# Mutating a nanobody against a Planococcus DUF3006 protein

The target is a DUF3006 domain-containing protein from Planococcus.

Target sequence: MKGILDRIEDDLYAVILVEEEGLELILPANRLPAGSTINSWFNIDAEDGQLAVTLDYETSFIKTKQAEEIMARLRKQKKGSRFKRE

Starting nanobody, numbered sequentially along the chain: QVQLQESGGGLVQTGGSLRLSCKASGRTSSILSTAWSRQAPGKQREFVASISLIRGSTYYSGSVKGRFTVSRDNAKETVYLQMNDLKPEDSAVYYCAAANFVWSGGKLSWYQYWGRGTQVTVSS

All structures and binding outcomes here are computed predictions, not measurements.

## Step 1: Phe101→Tyr/Val102→Ile/Ser104→Phe

In the binder's CDR3, Phe101 touches target Leu25 and Leu51, while Val102 and Ser104 pair backbones with target Ile26 and Glu24. Predicted affinity is lower. Tyr101 and Ile102 preserve their contacts, but Phe104 loses the Glu24 hydrogen bonds, possibly loosening the strand pairing.

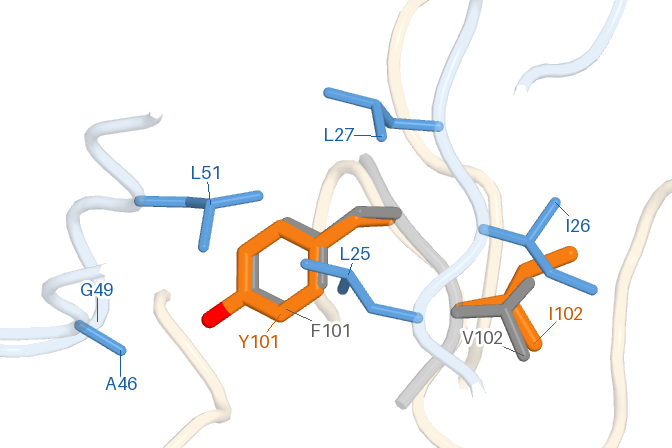
Phe101→Tyr/Val102→Ile near target Leu25, Ile26 and Leu51, with old side chains gray, new ones orange and target residues blue. In every panel, a dashed line is a polar contact in that particular model; some don't hold up in repeat predictions, and the text doesn't count them.

## Step 2: Arg55→Phe/Tyr111→Leu

Arg55 in CDR2 forms salt bridges with target Glu9 and Glu24; Tyr111 in CDR3 grazes target Gly49. Computed binding goes down sharply. No reliable complex emerges, so contacts cannot explain the loss.

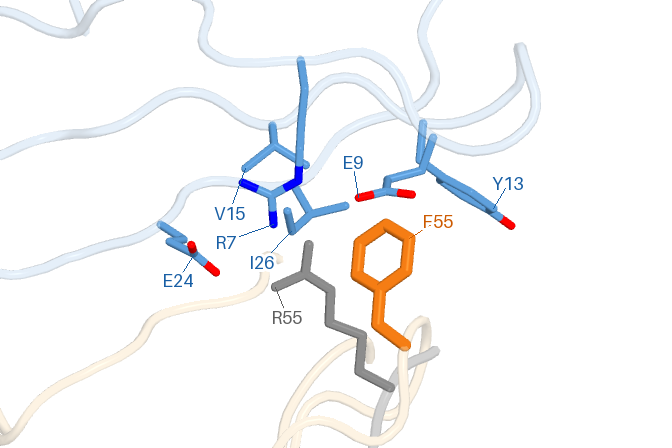
Arg55→Phe near target Arg7, Glu9 and Glu24.

## Step 3: Ser104→Ile/Tyr111→Thr

Binder Ser104 hydrogen-bonds to target Glu24, and Tyr111 skims target Gly49. The predicted effect is strongly negative. The binder's placement becomes uncertain, leaving either mutation a possible cause.

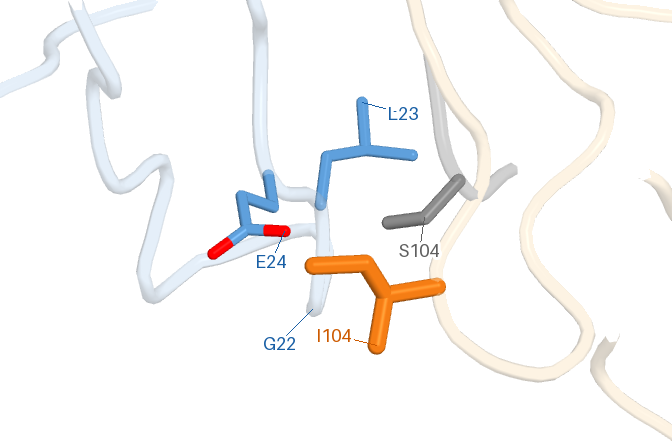
Ser104→Ile beside target Gly22, Leu23 and Glu24.

## Step 4: Phe101→Tyr/Trp110→Phe

Binder Phe101 rests on target Leu25 and Leu51, and Trp110 on target Met1 and Ala46. The variant is predicted to bind more tightly and replaces the start as the running best. Tyr101 adds target Leu27, while Phe110 retains both partners. The smaller ring may fit this hydrophobic patch better, though neither mutation is isolated.

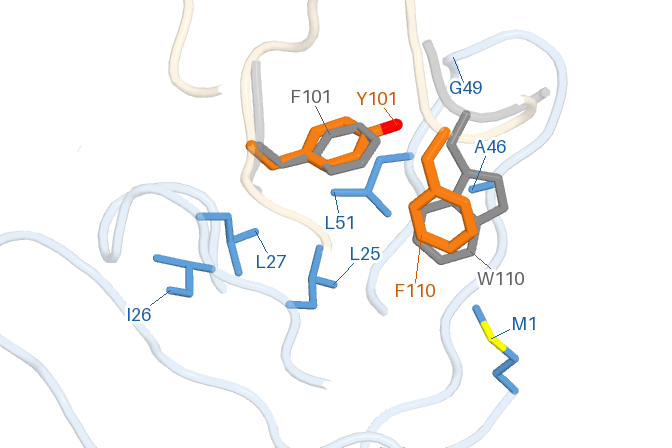
Phe101→Tyr/Trp110→Phe among target Met1, Leu25, Leu27, Ala46 and Leu51.

## Step 5: Asn100→Asp/Lys107→Thr

In the running best, Asn100 only brushes target Pro28, and Lys107 target Met1. Computed binding goes up, and both mutations are kept. Asp100 lies near target Arg31, suggesting charge attraction, while Thr107 has no lasting partner. Binder Phe110 gains target Leu25 and Ile44, and Tyr101 hydrogen-bonds to the target's Gly49 backbone.

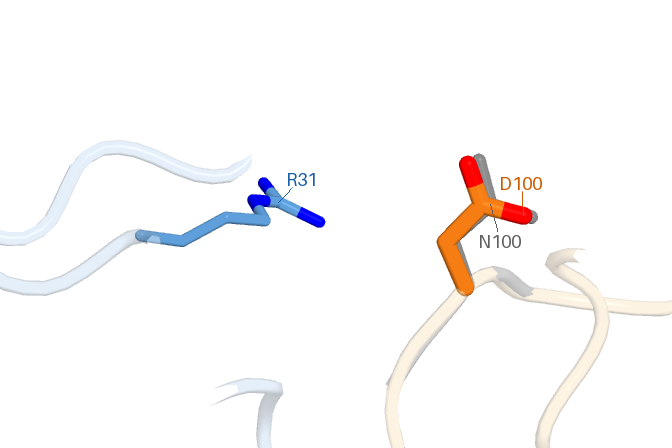
Asn100→Asp beside target Arg31.

## Step 6: Asp100→Ile/Tyr101→Lys/Ser109→Leu

Binder Asp100 sits near target Arg31, Tyr101 covers target leucines, and Ser109 hydrogen-bonds to target Ala46 and Gly49. Predicted affinity is much lower. No dependable arrangement is found; placing lysine's charge against leucines is one plausible cost.

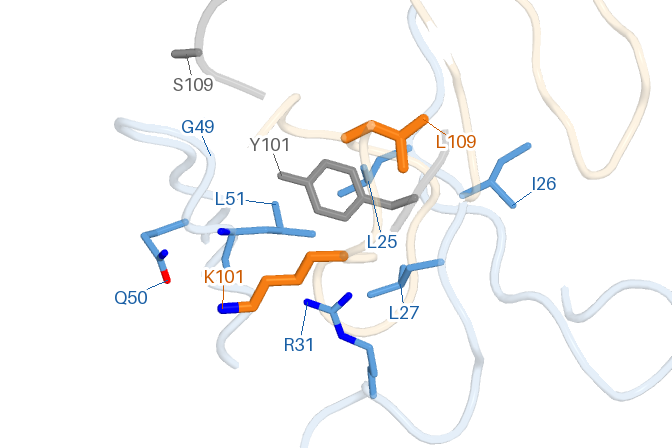
Tyr101→Lys/Ser109→Leu, overlaid on the earlier design's pose, near target Leu25, Gly49 and Leu51.

## Step 7: Ser104→Arg/Phe110→Val/Gln112→Tyr

Binder Ser104 pairs with target Glu24, Phe110 contacts target Met1, Leu25, Ile44, Ala46 and Leu51, and Gln112 meets target Gly49. The variant is predicted to bind far more weakly. Arg104 adds a Glu24 salt bridge and Tyr112 keeps Gly49, but Val110 reaches only Ala46. Lost hydrophobic packing probably outweighs the new charge pair.

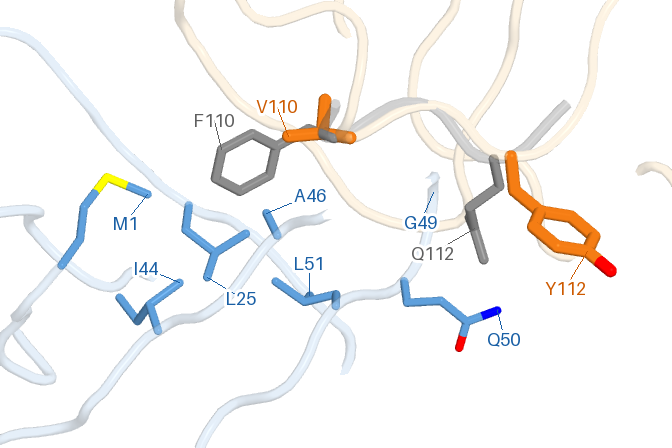
Phe110→Val/Gln112→Tyr near target Met1, Ile44, Ala46 and Gly49.

## Step 8: Tyr101→Asn/Ser104→Phe/Tyr111→Phe

Binder Tyr101 covers target leucines, Ser104 bonds to target Glu24, and Tyr111 grazes target Asp48 and Gly49. Predicted affinity is about unchanged, so the running best stands. Asn101 still reaches target Leu25 and Leu51. Phe104 again loses the Glu24 hydrogen bonds, so they appear dispensable in some combinations.

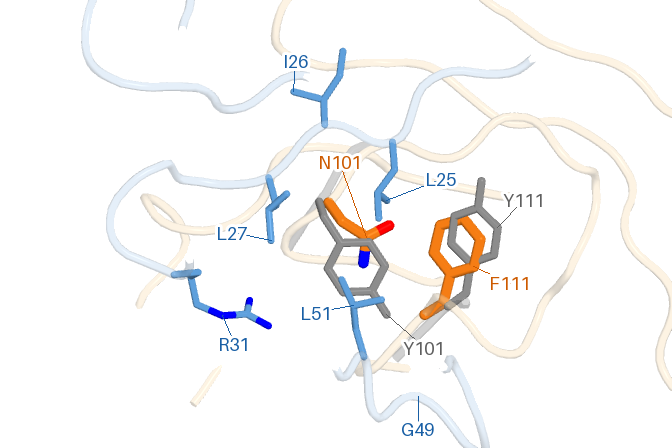
Tyr101→Asn/Tyr111→Phe near target Leu25, Gly49 and Leu51.

## Step 9: Ser109→Asn/Gln112→His

Binder Ser109 bonds to the target backbone at Ala46 and Gly49, and Gln112 leans on that glycine. The predicted effect is negative. His112 gains a hydrogen bond to target Gln50, but Asn109 drops the Ala46 bond and Phe110 leaves target Leu25, perhaps a poor exchange.

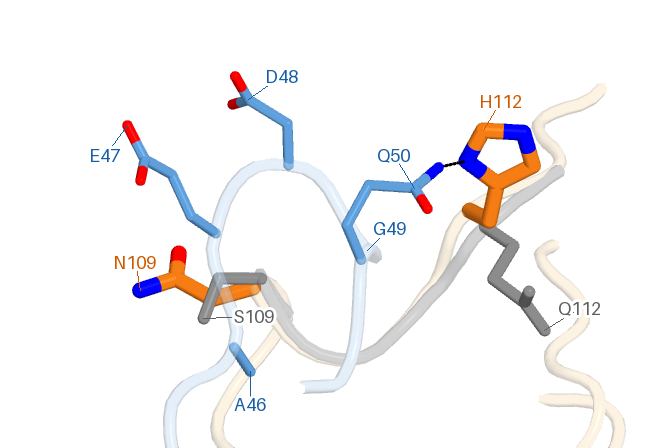
Ser109→Asn/Gln112→His beside target Ala46, Gly49 and Gln50.

## Step 10: Leu32→Arg/Tyr101→Val

Leu32 in CDR1 touches target Tyr13 and Pro28; Tyr101 touches target Leu25, Leu27, Gly49 and Leu51. Computed binding stays roughly level, and neither mutation is kept. Arg32 merely brushes Tyr13, while Val101 holds Leu25 and Leu27, suggesting that position 101 can manage without a ring.

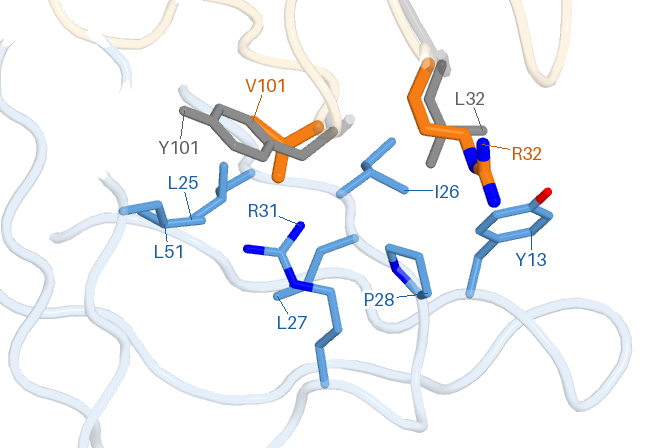
Leu32→Arg/Tyr101→Val near target Tyr13, Leu25, Leu27 and Pro28.

## Step 11: Tyr101→Phe/Trp103→Leu

Binder Tyr101 bonds to target Gly49, and Trp103 spans target Met1, Val18, Leu23, Glu24 and Leu25. Predicted affinity is lower. Leu103 retains only Leu23 and Leu25, and binder Phe101 and Ser109 lack the earlier hydrogen bonds. Leucine is probably too small to replace the indole.

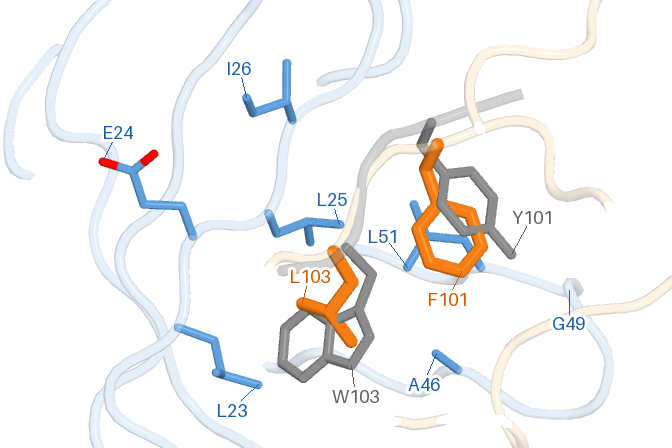
Tyr101→Phe/Trp103→Leu near target Leu23, Leu25, Gly49 and Leu51.

## Step 12: Arg55→His/Trp103→Val

Binder Arg55 bridges to target Glu9 and Glu24, while Trp103 lies across the target patch around Val18. Computed binding goes down. His55 hydrogen-bonds to Glu9, and Val103 touches only target Leu23, again suggesting a cost to shrinking position 103.

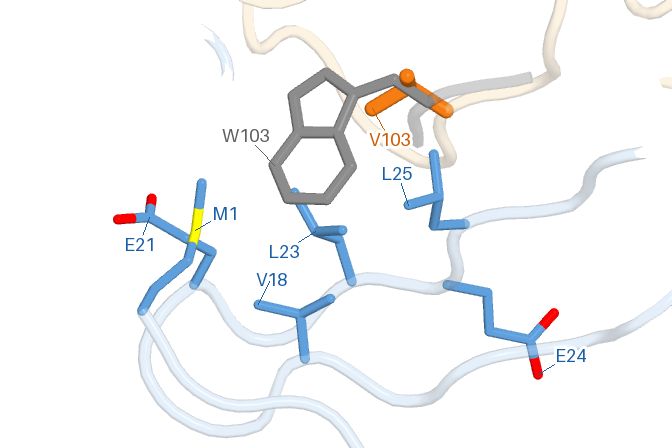
Trp103→Val near target Met1, Val18, Leu23 and Leu25.

## Step 13: Arg55→Asn/Tyr101→Phe/Ser109→Leu

Binder Arg55 holds its salt bridges close to positively charged target Arg7; Tyr101 and Ser109 both bond to target Gly49. The predicted effect is positive, and all three mutations join the running best. Those polar bonds vanish: Asn55 has no stable partner, Phe101 rests on target Leu25 and Leu51, and Leu109 meets target Glu21. Binder Thr107 gains target Leu23. Relief from Arg7 repulsion and repacking of CDR3 may both contribute.

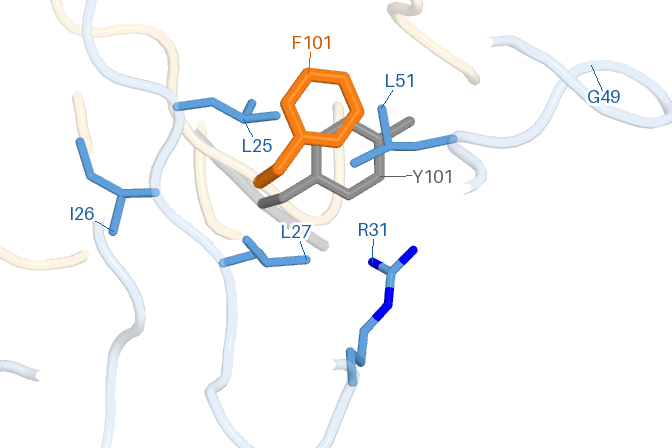
Tyr101→Phe near target Leu25, Gly49 and Leu51.

## Step 14: Ile54→Leu/Gln112→Thr

Ile54 in CDR2 lies against target Tyr13, and binder Gln112 skims target Gly49, Gln50 and Leu51. Predicted affinity is far lower. Leu54 keeps Tyr13 and Thr112 bonds to the Gly49 backbone, but binder Val102 loses packing with target Ile26, and Ser104 a bond to target Glu24. The paired strand may have shifted.

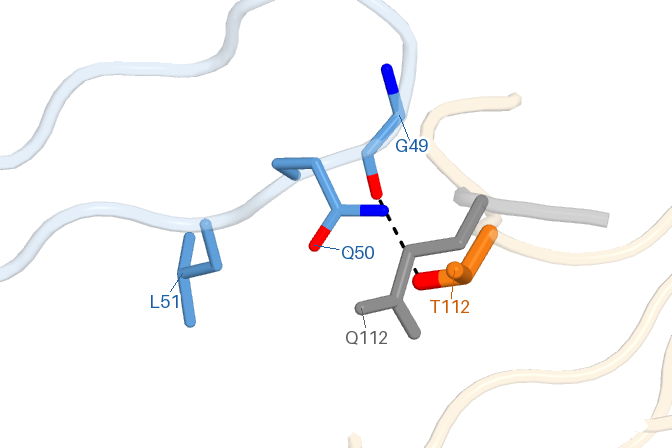
Gln112→Thr beside target Gly49, Gln50 and Leu51.

## Step 15: Ala99→Gly/Trp103→Leu

Binder Ala99 has no persistent target contact, whereas Trp103 covers target Val18, Glu21 and Leu23 through Leu25. Computed binding goes down steeply. Leu103 keeps Leu25 alone. Reduced burial is the likely reason, although Gly99, still out of contact, could also loosen the loop.

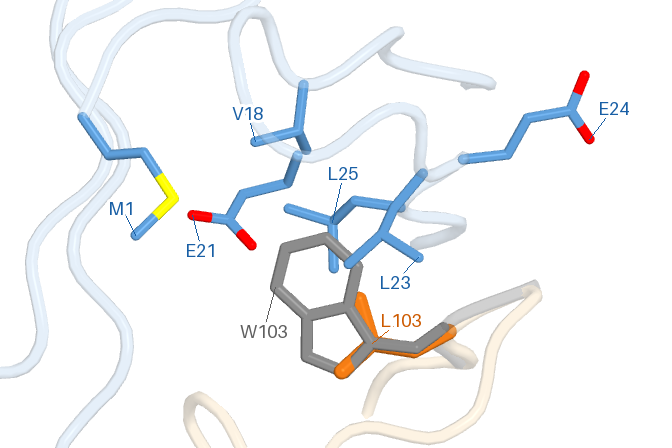
Trp103→Leu near target Val18, Glu21, Leu23 and Leu25.

## Step 16: Ile54→Gln/Gly105→Val/Leu109→Thr

Binder Ile54 touches target Tyr13, Gly105 grazes target Leu23, and Leu109 meets target Glu21. The variant is predicted to bind much more weakly. Gln54 adds a hydrogen bond to target Glu9 and Val105 settles against Leu23, but binder Thr109 and Thr107 lose their packing. The CDR3 turn may be disturbed.

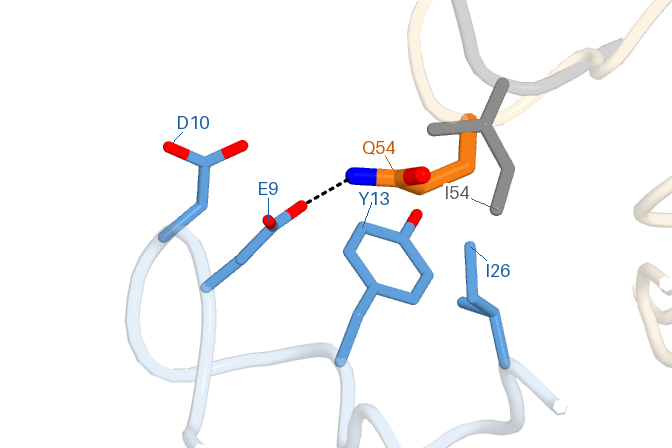
Ile54→Gln near target Glu9 and Tyr13.

## Step 17: Leu109→Ser/Phe110→Trp

Binder Leu109 contacts target Glu21, and Phe110 sits among target Met1, Ile44, Asp45, Ala46 and Leu51. Restoring both starting residues has a strongly negative predicted effect. Ser109 trades Glu21 for a backbone bond to target Gly49, Trp110 loses Asp45, and binder Thr107 leaves target Leu23. Leucine and phenylalanine together may seat the loop better.

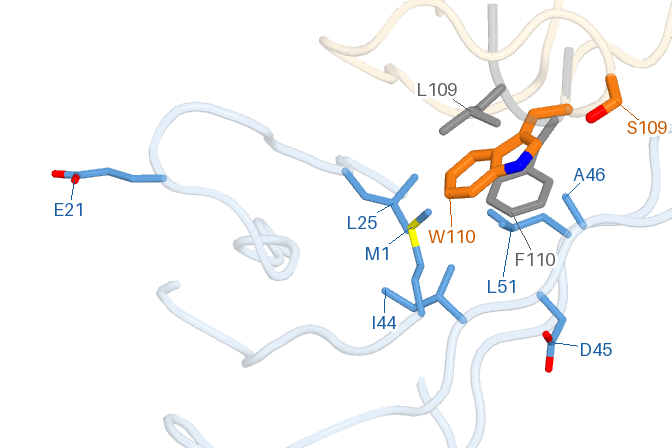
Leu109→Ser/Phe110→Trp near target Met1, Glu21, Ile44 and Asp45.

## Step 18: Gly105→Glu/Phe110→Leu

Binder Gly105 lightly touches target Leu23, while Phe110 fills the target patch around Ile44. Predicted affinity is lower. Glu105 rests against Leu23, but Leu110 retains only target Met1. Like valine, leucine seems unable to cover what the ring does.

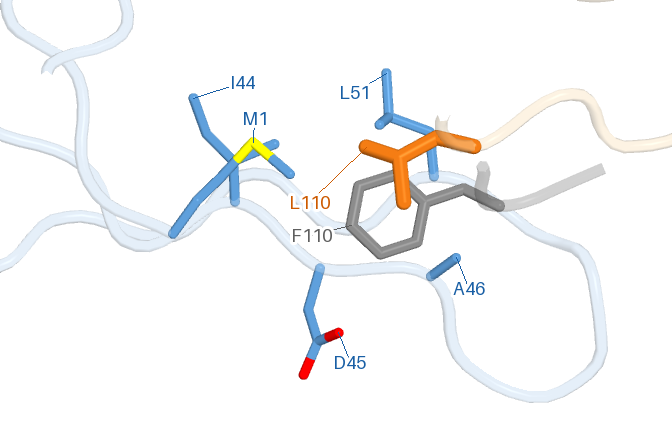
Phe110→Leu near target Met1, Ile44, Ala46 and Leu51.

## The resulting design

The overall best comes from step 13 and is predicted to bind far more tightly than the start, with a confidently modelled interface. It carries Arg55→Asn/Asn100→Asp/Lys107→Thr/Ser109→Leu/Trp110→Phe; position 101 is back to phenylalanine.

Final sequence: QVQLQESGGGLVQTGGSLRLSCKASGRTSSILSTAWSRQAPGKQREFVASISLINGSTYYSGSVKGRFTVSRDNAKETVYLQMNDLKPEDSAVYYCAAADFVWSGGTLLFYQYWGRGTQVTVSS

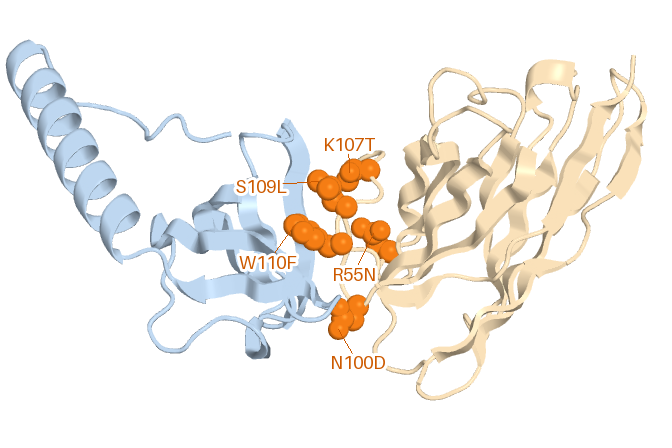
The final complex, with the target pale blue, the binder pale orange and side chains that differ from the start as orange spheres.

## What this target wants

The predictions favor a CDR3 that pairs its backbone, at Val102 and Ser104, with target Ile26 and Glu24, and lays aromatic rings on the neighboring hydrophobic surface. Binder position 103 prefers tryptophan, over target Val18, Leu23 and Leu25, and position 110 prefers phenylalanine, against target Met1, Ile44, Ala46 and Leu51. Position 101 accepts several uncharged side chains. Binder Asp100 forms a salt bridge with target Arg31 in the final model, while Leu109 and Ile54 add packing against target Glu21 and Tyr13.

The predictions argue against smaller aliphatic residues at binder positions 103 and 110, and more tentatively against lysine at 101 or disturbing Ile54 and Gln112. Added polar bonds do not appear to repay lost packing. Every step combines mutations, so these single-position preferences remain inferences.